# Editing a nanobody against a bacterial KaiB family protein

The target is a bacterial circadian clock protein of the KaiB family.

Target sequence: MDTEQGQYVLRLYISGMTSNSRKAIENTKKICDEFLEGHYELEIIDIHQQPIFAKEGQIVAAPTLVKELPPPLRKFIGDMSKTERILAGLDLRKKN

Starting nanobody, numbered sequentially along the chain: QVQLVESGGGSVQAGGSLRLSCAASGSTSILRQLGWFRQAPGKEREGVAALIKRDGGTYYADSVKGRFTVSLDNAKNTVYLQMNSLKPEDTALYYCAASKAIRPSPDYEEIYDYWGQGTQVTVSA

Computed backbone of the complex, before any changes:
């Protein structure tokens, strides 16, 4: 409530609850908790259940994490385990 | 660290009403979605209702639409489930759940990070 900073808007597209999907959810949440606590919105979109969102989001692989805000748009494919690459693409750095 | 504690369960005759409460404590500002789940004896746990904190959107399982209402009191960090026109098939252990992510659906329990211990609701014929 008391946040004046911009919000990251993230969407994580998965295709069913596979092991890669569970890893992607877990890893994305860990990144958000450590580096964006209080300053993000994360939505999980299951394109197996909602295929129209795959077309609208231009998603060609799953899992895919999309940073919609702040600009520019960034996409990351896979289980989100490569933390440093994700942080670089989100313009973030490890605090330690 | 978020803790969820349900209360308000009990026994009621069919046609009656109950209001469940779920008090959230700890780092509650990180929560984005609240949900209610239930598990009847011998059945799998099923989603009942969900509420999105940002816009107040609510989502319900078909079996409870029109009878149950989920709401949030931000000042008390407490989510409620108002259950009206109760039926014996509503008998279950009801769980409160909370997520740091959004999935607008009454089920999809896999996105929920925090769970309460449950409160029993028993509806007699």

Nothing here rests on measurement: every structure and every outcome is a computed prediction.

## 1. R54->Q + Y108->F

The binder's R54, in CDR2, only grazes target E41, while its Y108, in CDR3, lies against target M17 and hydrogen-bonds to D46. Assuming the binder acquires R54->Q + Y108->F, the complex is predicted to be far less stable. The variant cannot be placed reliably on the target. A positive charge and a hydroxyl disappear together, each beside an acidic target residue, and either loss could matter.

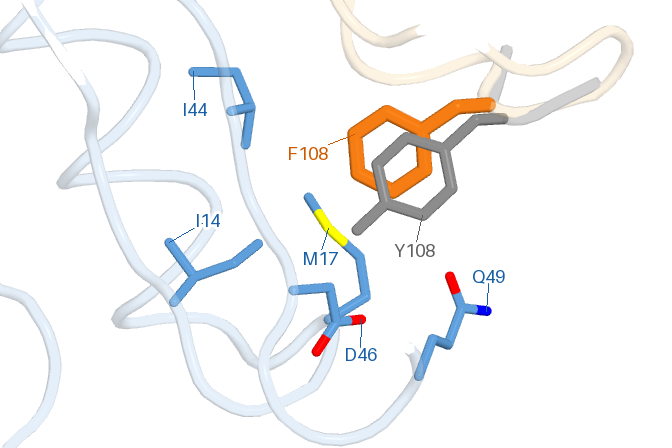
Y108->F near target M17, D46 and Q49, with the old side chain in gray, the new one in orange and target residues in blue. In every panel, a dashed line is a polar contact in that particular model; only those that persist from model to model count as bonds in the text.

## 2. R32->K + R54->N

In CDR1, binder R32 rests against target E41, forms a salt bridge with it and hydrogen-bonds to the backbone of Y40. Binder R54 brushes the same glutamate. Our model suggests that R32->K + R54->N hinders recognition of the target. No dependable binding arrangement emerges. Lysine offers fewer hydrogen bonds than arginine and asparagine is uncharged, so both edits may weaken the pairing with E41.

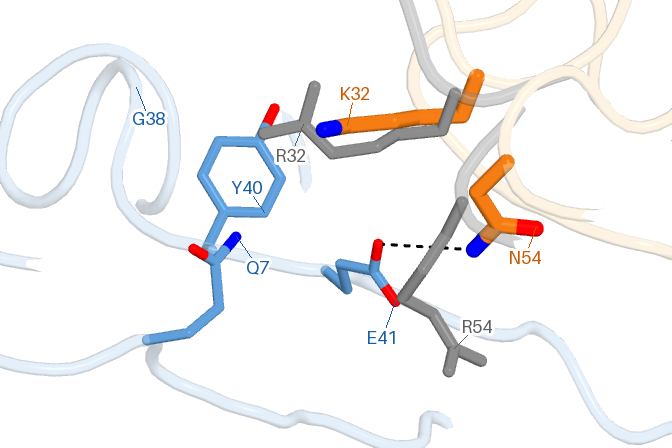
R32->K + R54->N near target G38, Y40 and E41.

## 3. I102->L

Binder I102, in CDR3, makes backbone-to-backbone hydrogen bonds with L42 and I44 on a target strand and leans against E43. With I102->L, the predicted hold of the binder on the target is essentially unchanged. Leucine keeps all these contacts, although binder R32 loses its close packing with target E41. Main-chain pairing probably tolerates a side chain of similar size and character. The edit is not retained.

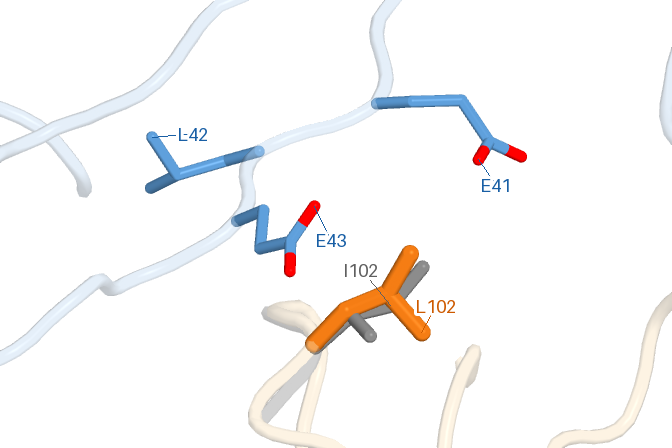
I102->L beside target E41, L42 and E43.

## 4. S99->Y

Binder S99, in CDR3, has only marginal contact with K29 on a target helix. Were the binder to take on S99->Y, the expected result would be a large loss of binding. The model finds no convincing way to seat the variant. A plausible explanation is that the aromatic ring crowds the interface or displaces the loop.

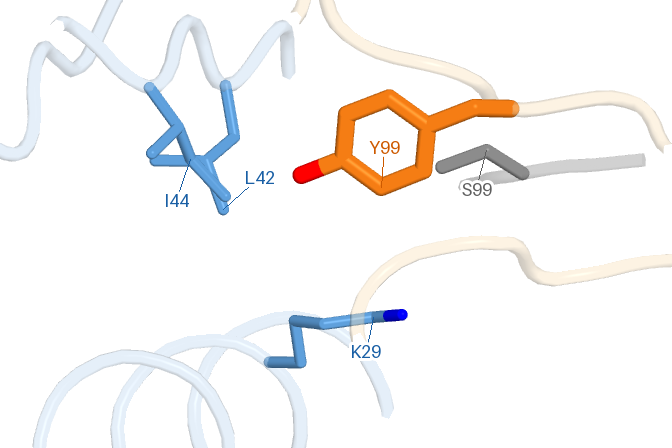
S99->Y near target K29, L42 and I44.

## 5. I102->L + D113->I

Binder I102 pairs with the target strand, and binder D113, in CDR3, lies against target K29 in a salt bridge. If I102->L + D113->I goes ahead, the running best is predicted to remain by far the better binder. The variant's placement is uncertain. Since I102->L alone is neutral, suspicion falls on D113->I, which replaces the lysine's charged partner with a branched hydrocarbon. Whether the lost charge or the new shape matters more is unresolved.

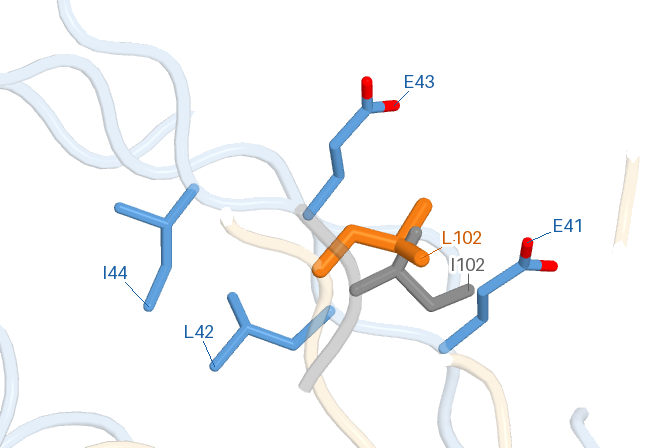
I102->L beside target E41, L42, E43 and I44.

## 6. R54->G + I102->G

Consider R54->G + I102->G, which removes the binder side chains that graze target E41 and cover target E43, respectively. Relative to the running best, predicted affinity is lowered. No trustworthy complex is obtained. Glycine can still form backbone hydrogen bonds, but its flexibility may make strand pairing costlier, and the charge lost at position 54 may also contribute.

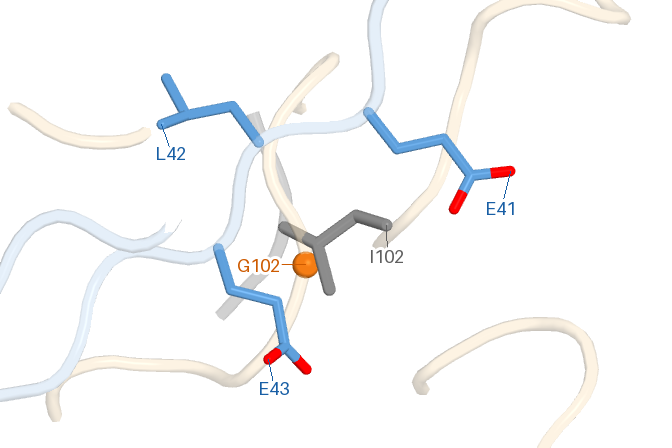
I102->G beside target E41, L42 and E43.

## 7. S99->G + Y108->R

Binder S99 sits at the fringe of target K29, and binder Y108 contacts target M17 and D46. Assuming the binder acquires S99->G + Y108->R, the modelled complex will be much less stable. Its geometry is too uncertain to show new contacts. Glycine may loosen CDR3, or arginine may fit poorly in place of the ring; the pair does not separate these possibilities.

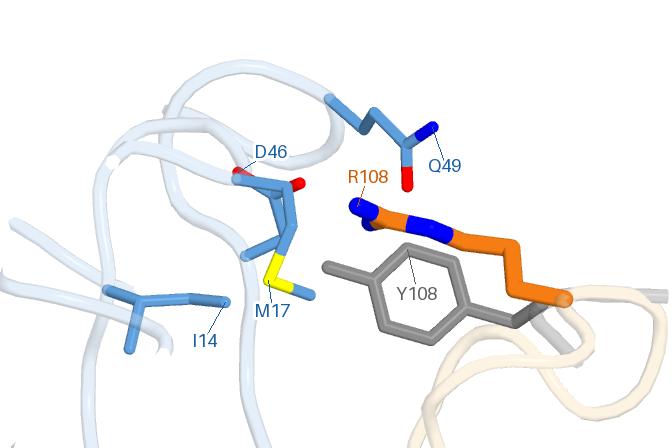
Y108->R, with the variant laid onto the earlier design's pose, near target M17, D46 and Q49.

## 8. A101->R

The methyl group of binder A101, in CDR3, nestles against target L42 and I44. Our model suggests that A101->R severely hinders recognition of the target. The variant settles into no reliable position. A long, charged side chain is probably ill suited to this confined hydrophobic site, especially with the target's positive K29 nearby.

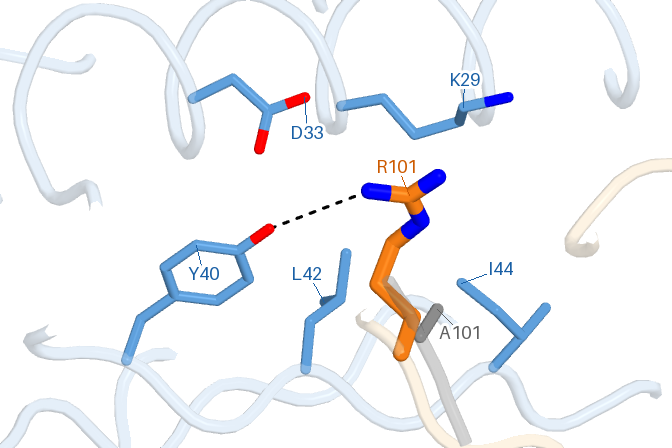
A101->R among target K29, D33, L42 and I44.

## 9. A101->V

The edit A101->V concerns the same binder alanine, against target L42 and I44. With it, the predicted hold on the target tightens. Valine keeps both contacts and also reaches K29, suggesting that a modest enlargement fills space between strand and helix. Close packing with target E41 also passes from binder R32 to R54. This variant becomes the running best.

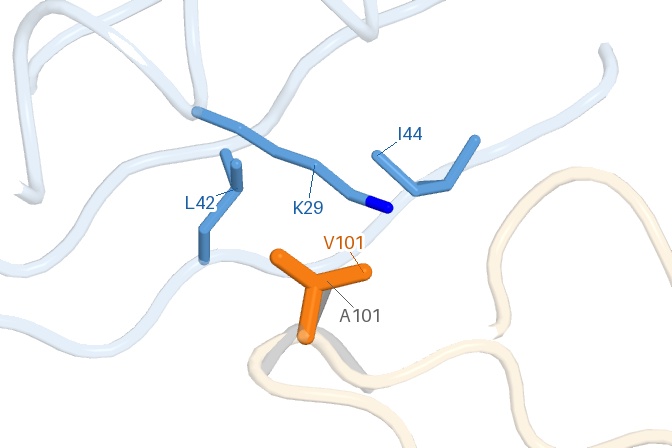
A101->V among target K29, L42 and I44.

## 10. E110->F

In the running best, CDR3 residue E110 touches target M17 and forms a salt bridge with R22. Were the binder to take on E110->F, the predicted result would be little or no change in binding. The ring lies along helical target residues R22, I25 and E26, and this packing seems to offset the lost contacts. The edit is not carried forward.

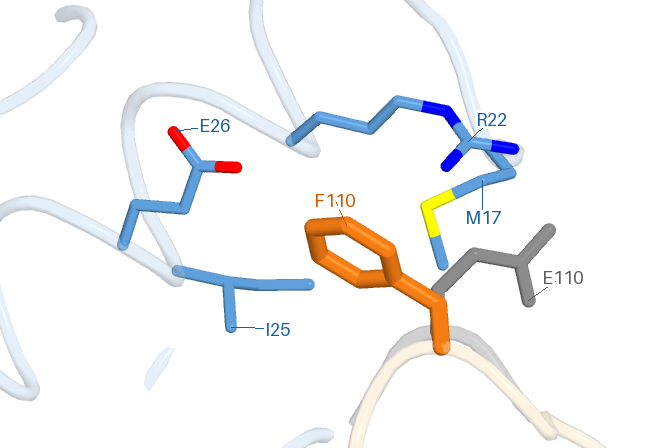
E110->F near target M17, R22, I25 and E26.

## 11. R54->N

Binder R54 now lies against target E41 and forms a salt bridge with it. If R54->N goes ahead, the running best is expected to stay the better binder. Asparagine manages a hydrogen bond to E41, but this short, neutral side chain apparently cannot replace arginine's charge and packing. That reading also fits the earlier losses involving position 54.

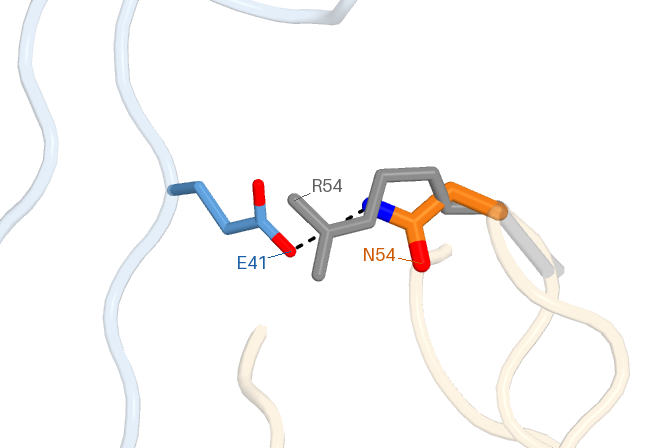
R54->N beside target E41.

## 12. R103->S + E110->F

Consider R103->S + E110->F. In CDR3, binder R103 rests on target I44 and hydrogen-bonds to Q49 and Q50, while binder E110 engages target M17 and R22. Relative to the running best, computed affinity is raised.

Serine scarcely reaches I44, phenylalanine covers R22 and I25, and binder D107 gains a hydrogen bond to target Q49. Because E110->F alone is neutral, the benefit probably involves R103->S, alone or in combination, although the contacts do not clearly explain it. Both edits enter the running best.

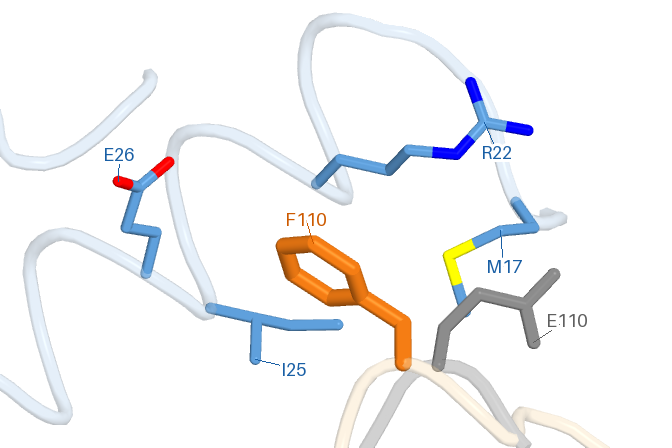
E110->F near target M17, R22, I25 and E26.

## 13. R54->Y + I111->R

Binder R54 holds its salt bridge with target E41, and the backbone of binder I111, in CDR3, hydrogen-bonds to target K29. Assuming the binder acquires R54->Y + I111->R, the complex is predicted to be far less stable. No credible docked structure results. Tyrosine forfeits a charge already shown to be useful, and the new arginine may be unwelcome near K29 and its hydrophobic neighbors.

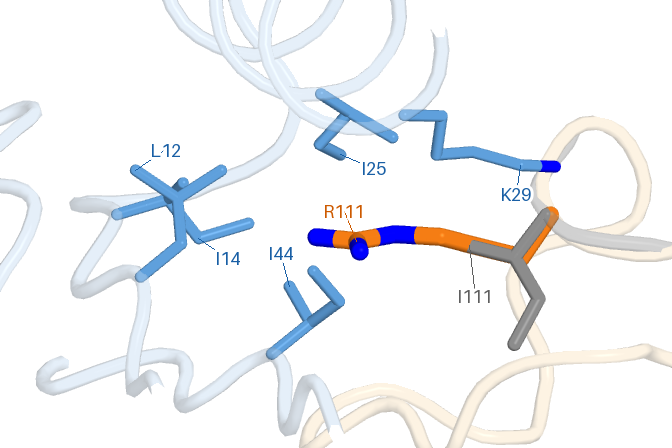
I111->R, with the variant laid onto the earlier design's pose, near target I14, I25, K29 and I44.

## 14. V101->A + F110->E

Two starting residues return in V101->A + F110->E. Binder V101 currently touches target K29 and L42, and binder F110 touches R22 and I25. Our model suggests that the pair hinders recognition of the target.

Alanine loses K29. Glutamate keeps the ring's contacts and adds a salt bridge to R22 and a backbone hydrogen bond to K29. Elsewhere, binder I111 gains target I44, but R54 and I102 lose their packing with target E41. Steps 9 and 10 make the smaller residue at 101 the likelier cause.

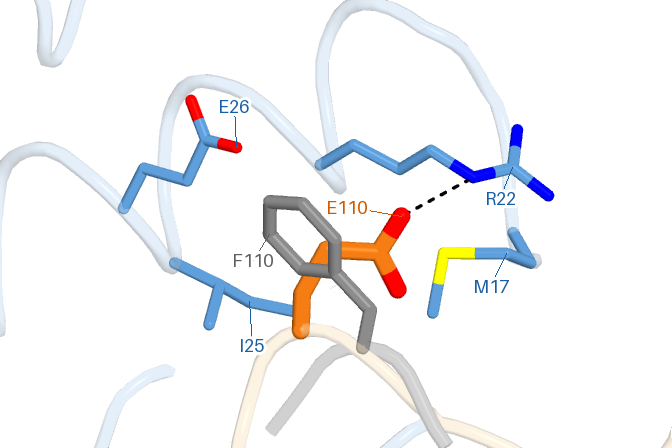
F110->E near target M17, R22, I25 and E26.

## 15. S103->M + P104->R

Binder S103 makes only glancing contact with target I44, and its neighbor P104 skims E43, I44 and Q50. With S103->M + P104->R, the modelled hold on the target tightens.

Methionine reaches across target M17 and I44, and arginine forms a salt bridge with E43. These gains apparently outweigh losing the hydrogen bond from binder D107 to target Q49 and the packing of binder Y108 with target D46. Neither edit can be credited separately, and both join the running best.

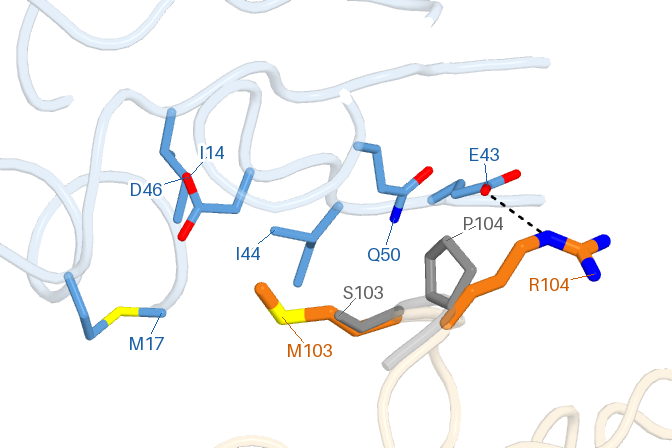
S103->M + P104->R near target M17, E43, I44 and Q50.

## 16. S105->T + D113->S

Binder S105, in CDR3, lightly brushes target Q49, and binder D113 forms a salt bridge with target K29. Were the binder to take on S105->T + D113->S, no appreciable change in binding would be expected. Threonine makes no lasting contact, serine only grazes K29, and binder I102 loses target E41. The salt bridge seems dispensable here, so step 5 may reflect isoleucine's bulk or hydrophobicity. Neither edit is kept.

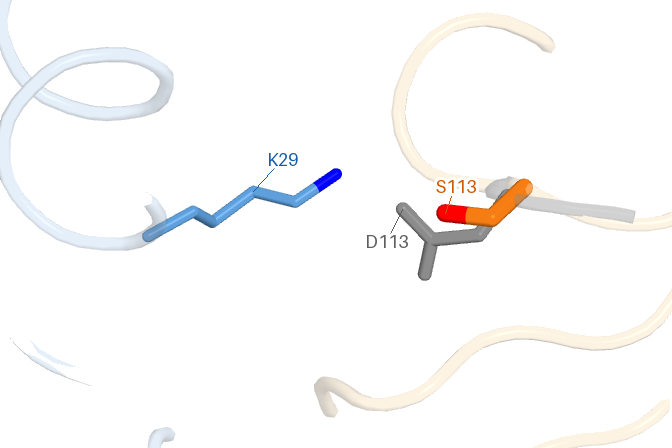
D113->S beside target K29.

## 17. V101->S + F110->L

Binder V101 contacts target K29 and L42, while binder F110 now spans M17, R22 and I25. If V101->S + F110->L goes ahead, the running best will be roughly matched in predicted binding.

Leucine keeps the ring's contacts, whereas serine retains only L42. Binder R32 gains packing with target E41 as I102 loses it, and binder D113 approaches the like-charged target D33. The contacts do not explain why serine is tolerated, but valine is evidently not essential in this combination. The running best stays.

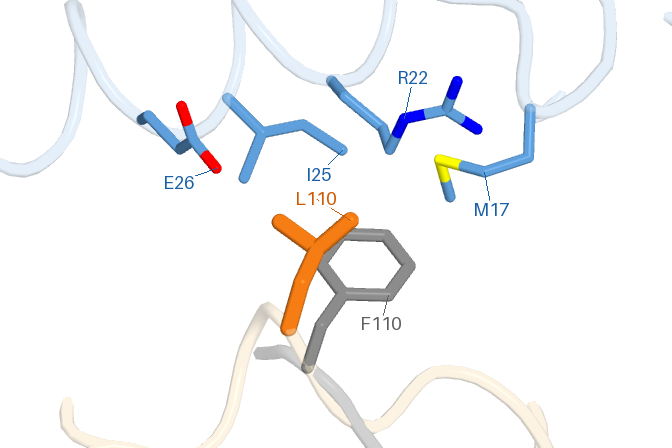
F110->L near target M17, R22, I25 and E26.

## 18. Y108->K

Consider Y108->K, at a binder tyrosine that now lies against target M17 and Q49 and hydrogen-bonds to the latter. Relative to the running best, predicted affinity is neither clearly raised nor lowered. Lysine makes only faint contact with either residue. The ring seems to contribute little here, perhaps because binder M103 and F110 also cover M17. The edit is set aside.

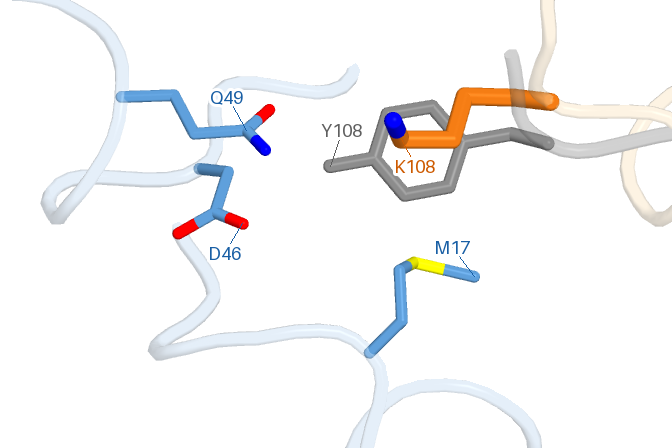
Y108->K near target M17, D46 and Q49.

## 19. R104->K + F110->E

Binder R104 forms a salt bridge with target E43, and binder F110 covers target M17, R22 and I25. Assuming the binder acquires R104->K + F110->E, the complex is predicted to be about as stable as before.

Lysine touches E43 without a salt bridge, and binder R54 loses its own bridge to that residue. Glutamate keeps M17 and pairs with R22. Binder V101 gains target I44, M103 and Y108 gain target D46, and M103 loses M17. These exchanges appear to cancel, and neither edit is adopted.

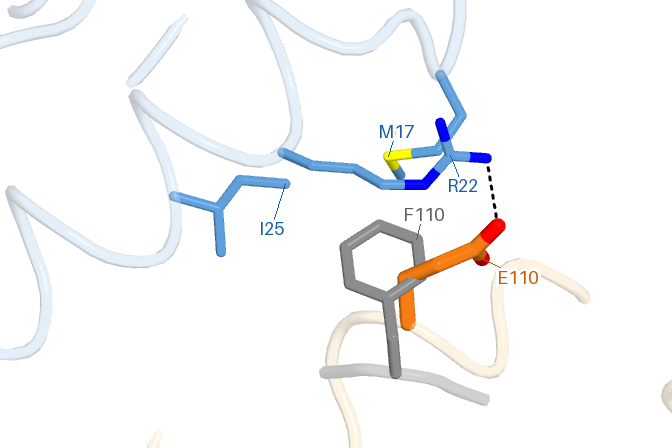
F110->E near target M17, R22 and I25.

## The best design and what the target wants

The best design comes from step 15 and differs from the start by A101->V + R103->M + P104->R + E110->F. It is predicted to bind far better than the starting nanobody, with a confidently modelled interface.

Final sequence: QVQLVESGGGSVQAGGSLRLSCAASGSTSILRQLGWFRQAPGKEREGVAALIKRDGGTYYADSVKGRFTVSLDNAKNTVYLQMNSLKPEDTALYYCAASKVIMRSPDYEFIYDYWGQGTQVTVSA

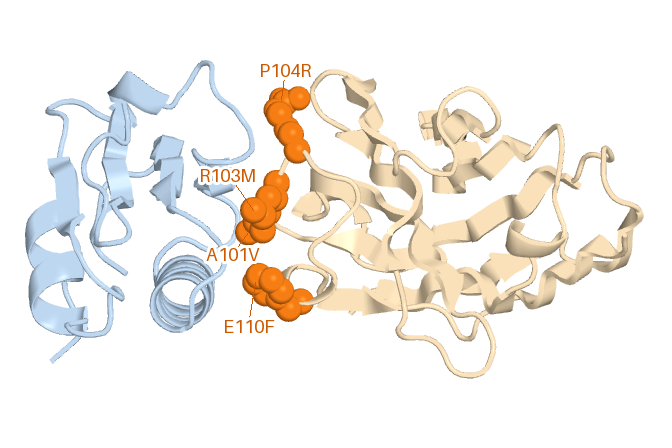
The whole final complex, with the target in pale blue, the binder in pale orange and side chains that differ from the start as orange spheres.

The predictions favor a CDR3 that pairs its backbone with target L42 and I44 through position 102, where isoleucine or leucine serves. Binder position 101 suits a compact side chain, with valine preferred to alanine. Methionine at 103, covering target M17 and I44, and arginine at 104, facing E43, are favored as a pair. Arginine at 54 complements the same acidic strand at E41 and E43.

On the helical side, binder K100 pairs with target D33, although it is never varied, and binder D113 and the backbone of I111 engage target K29. Position 110 accepts either hydrophobic packing or a glutamate paired with target R22. In the improved design, lysine at 108 and serine at 113 are also tolerated.

The predictions argue against a bulky ring at 99, a long charged residue at 101 and loss of the arginine at 54. Glycine at 102, arginine at 111 and isoleucine at 113 are also suspect, though each is tested only alongside another edit.